Interviewer: The target is a surface-adhesin protein E-like domain-containing protein from Pseudomonadota, and the binder is a nanobody.

Target sequence: MNKHLLALLLALGCGPALADWVRISTSETSVFYIDSAIPPKVGSNVMVWILRDHSAPQVGAGGPFASSKDQIEIDCAGRRVRRIYSSDHPQAMGKGKMVHSEHGPMSWNLAGPNTIVKRIVDMACLQS

Starting nanobody: QVQLAETGGGLVQPGGARTLSCAASESIIGLYPIGWYRQAPGKPRELVAEITSDGSTNYGDSLKGRFTISRDNAANTVNLQMNNLAPEDTALYYCNARRNVYVFRTEYWGQGTQVTVSS

Folding the sequences together gives this model.
């Protein structure tokens, strides 16, 4: 076996990185997770992924779905957020082929006290 | 939990008119975007008309002028006036409400009301 090929195989022995979903809240309809792999800030802003696992089957424009992913932009200095992207998935935990997506951005929302958005901002902005 | 109920469907002759009504279980009509969608057999669900909280309206292609969406905040209803109906307008018509809870989208759908335009 070639020494260069063996070294290359060892360097590529790790599988693809998967999102590390960390539970952050539960609502009446969904369990919320954040991807713990939070990228560095760009200016005062950071992008995070949120996963919502729905407790009951949902039906939307793309058909049935069980979970949703949301890409959220956070302005850490202003403590406000906006959704950049969302997608719906037929299985729990973002599994299965996406059945629907929407692109943003939506308008900025302030992170009010005692809200899941405040928790998201706190986690994302303290870690970067 | 928002519940939506459609009424006003039925059999219509070509060239006829019909008004569909969407009633909401909560006082939401002026607060959320409300829309009408339709699905003909074997076809994907498509936008017919939408009215946003600020009163702006959007229509599916080629439906403006024949179809008019309006809201009645006191009655908590959104209405779709359909004129000059043709067989291609035969479909199950659904009411939809889109609520953003902060940045998270939630959609509510009615059960649908059938409009059938006879040839």
């Amino acid at each position: 076996m070639n020494k260069h090929l063996l070294a290359l195989l060892l360097a590529l022995g790790c599988g693809p990185a998967l999102a590390d979903w960390v539970r952050i809240s539960t609502s009446e309809t969904s369990v919320f997770y954040i991807d713990s792999a939070i990228p560095p800030k760009v200016g005062s802003n950071v992008m995070v992924w949120i996963l919502r696992d729905h407790s009951a089957p949902q039906v939307g424009a793309g058909g049935p779905f069980a979970s949703s992913k949301d890409q959220i932009e956070i302005d850490c200095a202003g403590r406000r957020v906006r959704r950049i992207y969302s997608s719906d998935h037929p299985q729990a935990m973002g599994k299965g082929k996406m059945v629907h997506s929407e692109h943003g951005p939506m308008s900025w929302n302030l992170a009010g006290p005692n809200t899941i958005v405040k928790r998201i901002v706190d986690m994302a902005c303290l870690q970067s | 939990q928002v519940q939506l109920a459609e009424t006003g469907g039925g059999l219509v002759q070509p060239g006829g008119a019909r008004t569909l009504s969407c009633a909401a279980s909560e006082s939401i009509i002026g607060l959320y975007p409300i829309g009408w969608y339709r699905q003909a057999p074997g076809k994907p669900r498509e936008l017919v008309a939408e009215i946003t909280s600020d009163g702006s309206t959007n229509y599916g292609d080629s439906l403006k002028g024949r179809f008019t969406i309006s809201r009645d905040n006191a009655a908590n209803t959104v209405n779709l006036q359909m004129n000059n109906l043709a067989p291609e307008d035969t479909a199950l018509y659904y009411c939809n409400a889109r609520r953003n809870v902060y940045v998270f989208r939630t959609e509510y759908w009615g059960q649908g009301t059938q409009v059938t335009v006879s040839s």

How does this design sit on the target?

Designer: Mostly through CDR3, which lies against the target's strands. Numbering each chain sequentially, rather than by an antibody scheme, binder Val103 and Phe104 rest on a partly hydrophobic surface that includes target Phe32, Ile50, Ile72 and Val81. Binder Asn100 hydrogen-bonds to target Arg83, while binder Arg98 and Arg105 meet acidic side chains. All structures and binding effects here come from computer modelling, not measurement.

Interviewer: With that as the baseline, what happens with R98P and R105L?

Designer: Predicted affinity falls, so the baseline stays. Both CDR3 arginines form salt bridges with target Glu102, and Arg105 also bonds to target Asp88 and Ser86. Proline and leucine cannot supply that chemistry, and the candidate has no reliable pose. Their separate effects are unknown.

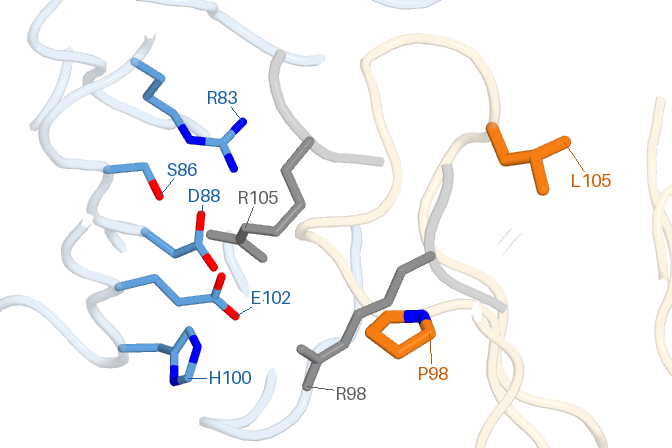
R98P and R105L are overlaid on the earlier pose near target Ser86, Asp88 and Glu102, with old side chains gray, new ones orange and target residues blue. Throughout, dashed lines are the polar contacts of just the one model drawn; some don't hold up in repeat predictions, and the text doesn't count them.

Interviewer: What about P33R, in CDR1?

Designer: It is predicted to be advantageous and joins the baseline. A rigid proline becomes a long, positive side chain, but neither holds a steady target contact at this stage, so the contacts leave the gain unexplained.

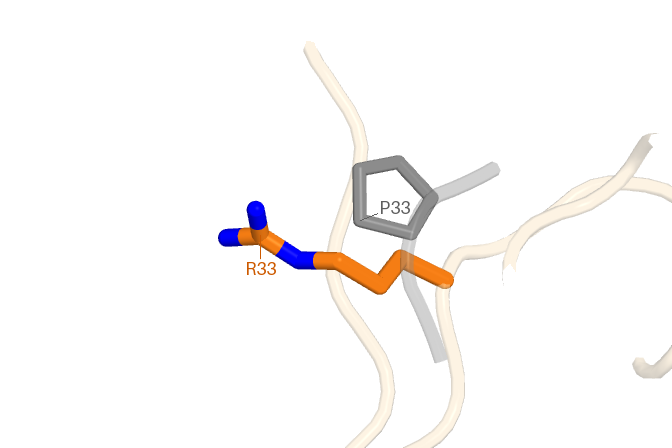
P33R is shown with no target residue near enough to draw.

Interviewer: And V103K, in CDR3?

Designer: Predicted affinity falls sharply, and valine stays. It nestles against target Ile72, Val81, Arg82, Met106 and Asn109, while its backbone bonds to target Arg83. With lysine, no dependable pose emerges. A long, positive side chain probably suits neither the hydrophobic patch nor the adjacent arginines.

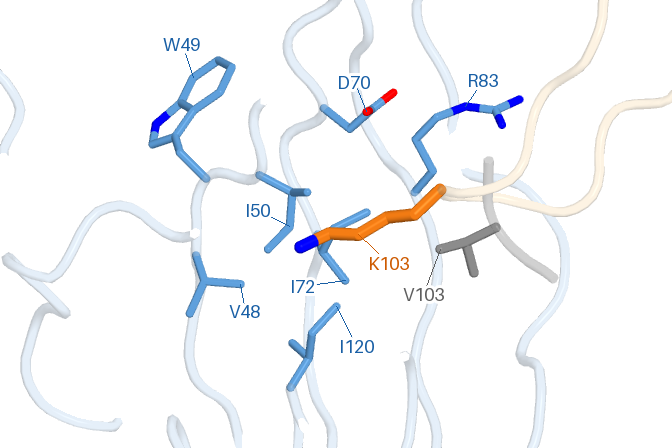
V103K is overlaid on the earlier pose near target Ile50, Asp70, Ile72 and Arg83.

Interviewer: How does V103Y with R105M fare?

Designer: That candidate is predicted to bind far worse and is dropped. Its placement is uncertain. Tyrosine may be too bulky for valine's site, and methionine cannot reproduce arginine's salt bridges to target Asp88 and Glu102. Either could be responsible.

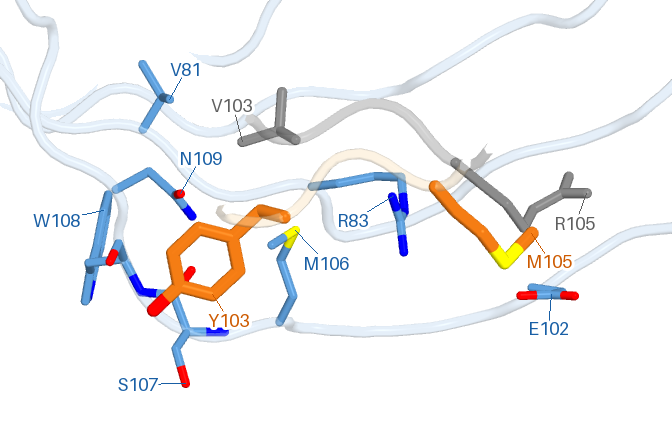
V103Y and R105M are overlaid on the earlier pose near target Val81, Arg83, Glu102 and Met106.

Interviewer: What do Y102V and E107D do in the same loop?

Designer: Together they are predicted to stabilize the complex, and both carry forward. Binder Tyr102 lies against target Thr115, Ile116 and Val117, whereas the smaller valine meets Asn109 and Val117. Binder residue 107 only grazes the target before and after. The pose shifts, bringing binder Arg105 against target Arg83 while shedding some packing elsewhere. The loop may settle better, but neither substitution can be credited alone.

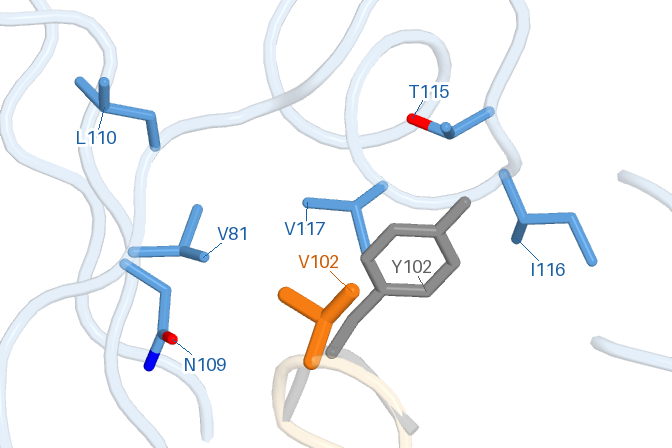
Y102V is shown with target Asn109, Thr115, Ile116 and Val117.

Interviewer: What about L31F, in CDR1?

Designer: Predicted affinity rises, making this the baseline. Neither leucine nor the larger aromatic ring touches the target consistently. Binder Arg105 now sits near the similarly charged target Arg52, which does not explain a gain.

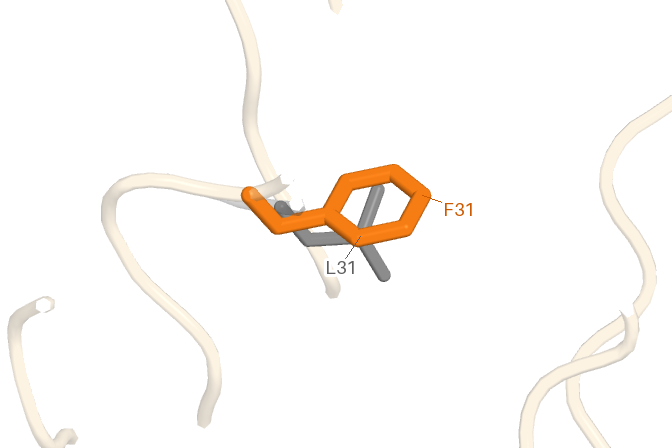
L31F is shown with no target residue within drawing range.

Interviewer: And N100L, in CDR3?

Designer: It is predicted to be very damaging, so asparagine stays. Binder Asn100 hydrogen-bonds to target Arg83 and leans on target Met106. Leucine is similar in size but lacks the polar amide, and the candidate cannot be placed reliably. That suggests the hydrogen bond matters.

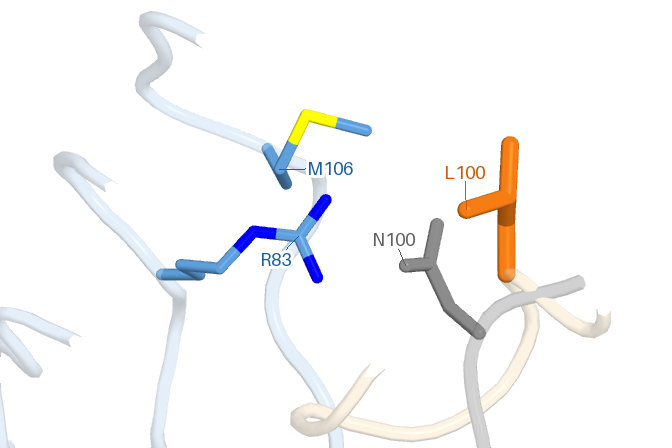
N100L is shown with target Arg83 and Met106.

Interviewer: Suppose R33N is paired with R98D?

Designer: The pair is predicted to destabilize the complex greatly and is discarded. In the current baseline, both binder arginines form salt bridges with target Glu102. The candidate, which has no trustworthy pose, removes both positive charges and adds a negative one. Repulsion from that glutamate is plausible, though unproven.

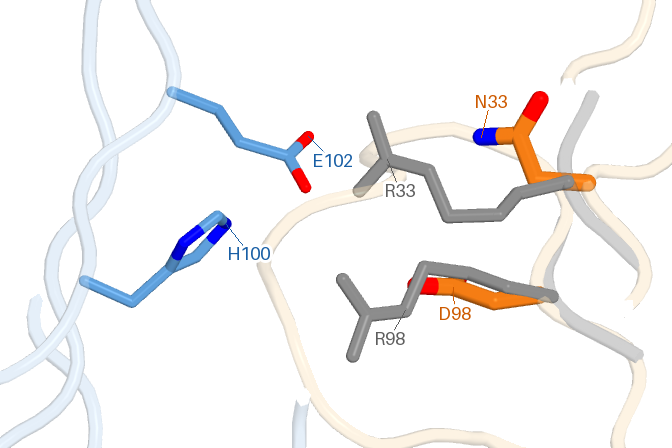
R33N and R98D are overlaid on the earlier pose near target His100 and Glu102.

Interviewer: What comes of N100E with F104N?

Designer: Predicted affinity falls, and the baseline holds. Binder Glu100 gains salt bridges to target Arg52 and Arg83, but approaches the negative target Glu102. Binder Phe104 fits among target Phe32, Ile50, Arg52, Asp70, Val117 and Ile120, whereas asparagine only brushes Ile116 and Val117. The pose also shifts. The new charge pairs apparently cannot offset the combined losses.

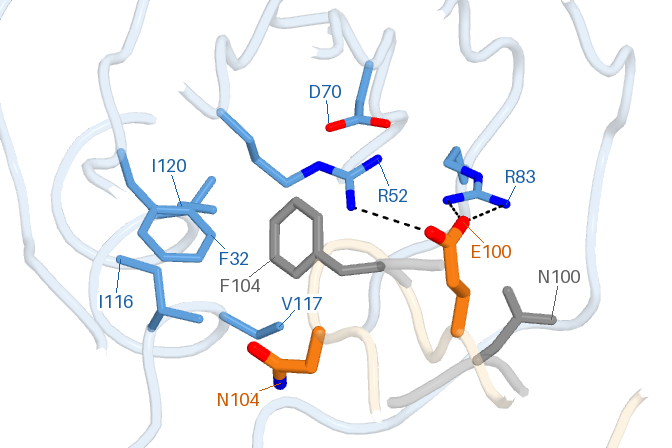
N100E and F104N are shown with target Phe32, Arg52, Arg83 and Val117.

Interviewer: How about T106V, also in CDR3?

Designer: It is predicted to bind much worse, so threonine remains. The substitution swaps a hydroxyl for a methyl, and neither residue steadily contacts the target. Elsewhere, binder Tyr37 and Leu47 lose their hold on target Ala61, and binder Arg105 stops packing against target Arg83. An indirect effect on loop shape is possible.

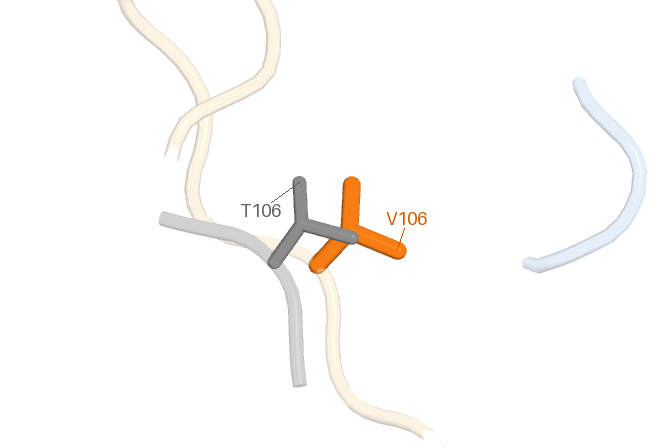
T106V is shown with no target residue close enough to include.

Interviewer: And V102D with R105K?

Designer: Predicted affinity falls steeply, and neither is kept. Aspartate places a charge against hydrophobic target Val117 and loses valine's contact with target Asn109. Lysine retains the salt bridge to target Asp88, but lacks arginine's bonds to target Ser86 and Glu102 and its packing against Arg83. Both changes may contribute.

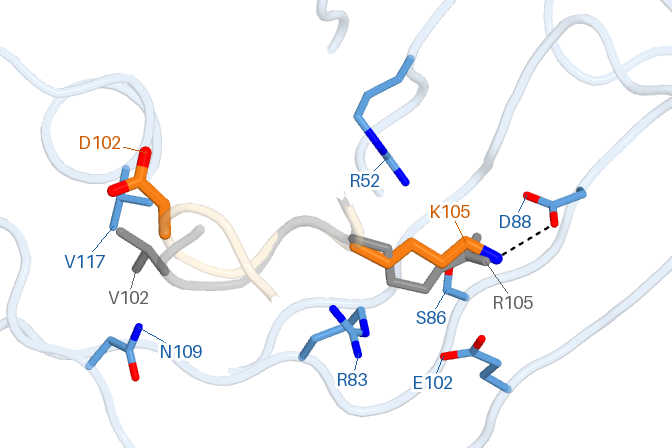
V102D and R105K are shown with target Ser86, Asp88, Asn109 and Val117.

Interviewer: What about V102T with F104M?

Designer: These are predicted to be strongly damaging together, leaving the baseline unchanged. Threonine adds polarity where valine meets target Val117, and flexible methionine replaces the flat ring beside target Phe32 and Ile50. Poorer packing seems likely, but there is no convincing pose to confirm it.

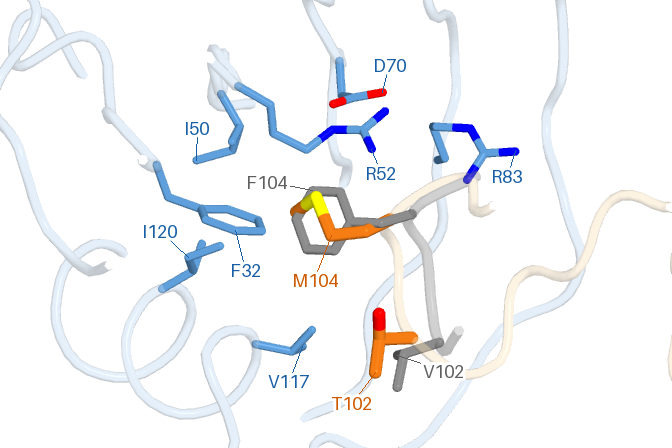
V102T and F104M are shown with target Phe32, Ile50, Val117 and Ile120.

Interviewer: How does Y32N with V102S compare?

Designer: The candidate is predicted to bind far worse and is set aside. In CDR1, asparagine loses tyrosine's hydrogen bond to target Glu102. In CDR3, serine only skims target Asn109 and Val117, where valine packs. Both replacements may be too small to maintain their contacts.

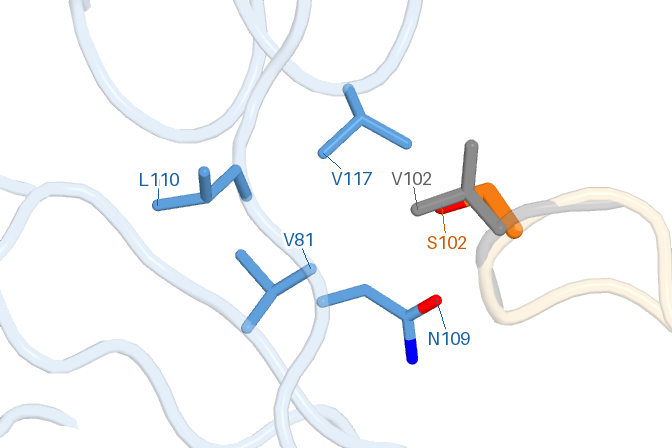
V102S is shown with target Val81, Asn109, Leu110 and Val117.

Interviewer: What happens with R33K and R98K?

Designer: Predicted affinity rises, and both lysines enter the baseline. They preserve positive charge but give up the arginines' salt bridges to target Glu102, making no steady contacts themselves. Binder Tyr32 and Arg105 also let go of that glutamate. The contacts do not explain the gain, but they suggest that bonding to target Glu102 is dispensable.

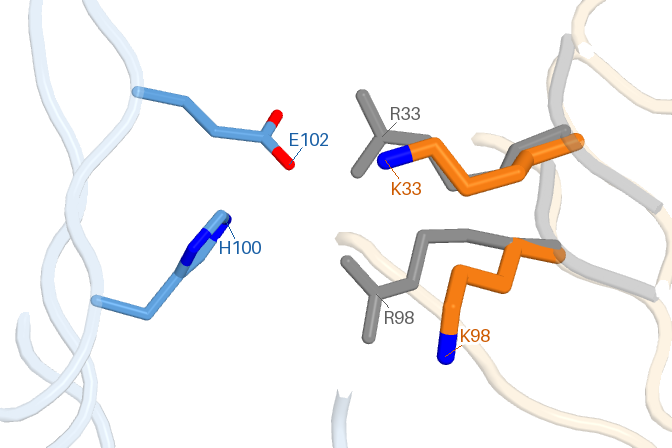
R33K and R98K are shown with target His100 and Glu102.

Interviewer: And F104E by itself?

Designer: It is predicted to destabilize the complex severely, so phenylalanine stays. Glutamate abandons the ring's site around target Phe32, Ile50 and Ile120, scarcely reaching Arg52. The pose shifts, binder Asn100 loses its hydrogen bond, and binder Val103 leaves target Ile72 and Val81. The ring probably anchors its neighbours too.

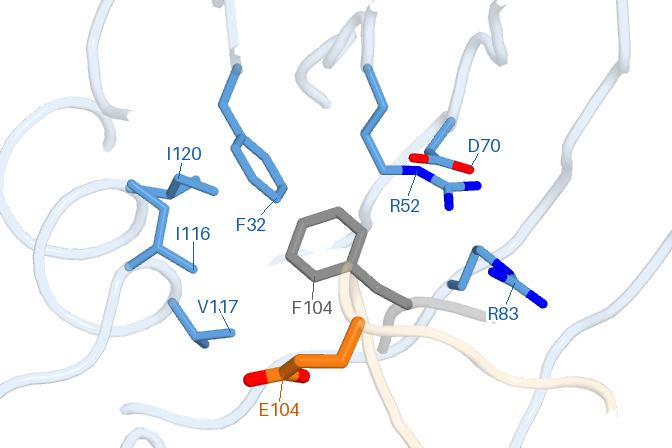
F104E is shown with target Phe32, Arg52, Asp70 and Ile120.

Interviewer: What about R105H?

Designer: Predicted affinity falls a long way, and arginine is retained. It reaches target Ser86 and Asp88 while lying along target Arg83. Histidine is shorter and mostly neutral, so it probably cannot do the same, and the candidate has no well-defined pose.

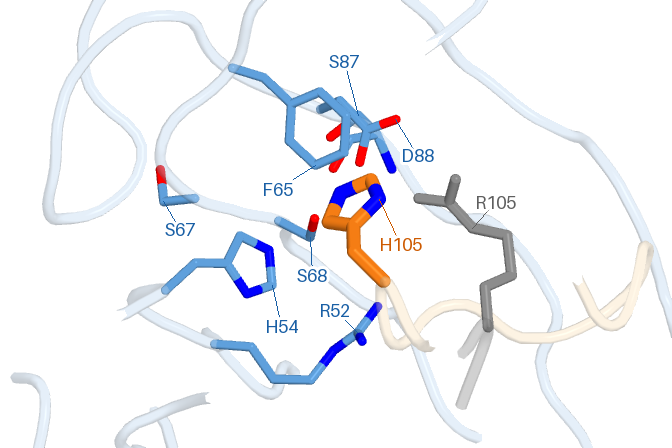
R105H is overlaid on the earlier pose near target Arg52, Ser68, Ser87 and Asp88.

Interviewer: Which design comes out best overall?

Designer: The one carrying L31F, P33K, R98K, Y102V and E107D. It is predicted to bind far better than the start, with a confidently modelled interface.

Final nanobody: QVQLAETGGGLVQPGGARTLSCAASESIIGFYKIGWYRQAPGKPRELVAEITSDGSTNYGDSLKGRFTISRDNAANTVNLQMNNLAPEDTALYYCNAKRNVVVFRTDYWGQGTQVTVSS

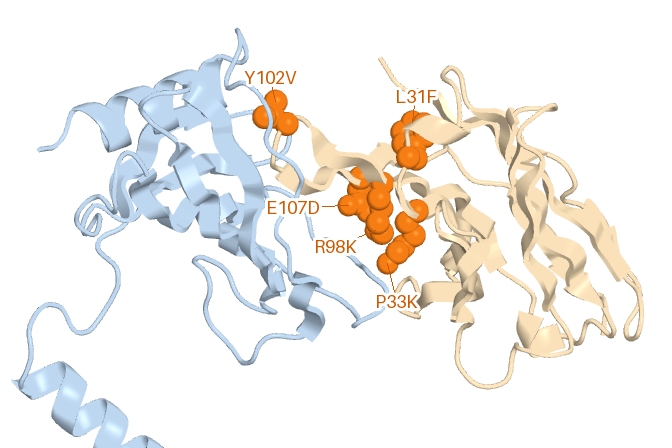
The whole final complex shows the target in pale blue, the binder in pale orange and the side chains that differ from the start as orange spheres.

Interviewer: So what does this target want from a binder?

Designer: The predictions favor a CDR3 that combines hydrophobic packing with well-placed polar groups. Binder Asn100 offers an amide to target Arg83, compact Val103 fits target Ile72 and Val81, aromatic Phe104 covers target Phe32, Ile50 and Ile120, and long, positive Arg105 reaches target Ser86 and Asp88. Binder Val102 adds a small nonpolar contact with target Val117, while framework Tyr37, Arg45, Leu47 and Trp109 hold the target loop from Val59 to Ala61.

Away from steady contacts, the predictions favor binder Phe31, Thr106 and the lysine pair at 33 and 98, for unclear reasons. They argue against lysine at binder position 103, glutamate at 104, leucine at 100 and histidine at 105. Small polar residues at binder position 102 and loss of positive charge at 98 also look best avoided, though that evidence comes only from paired substitutions.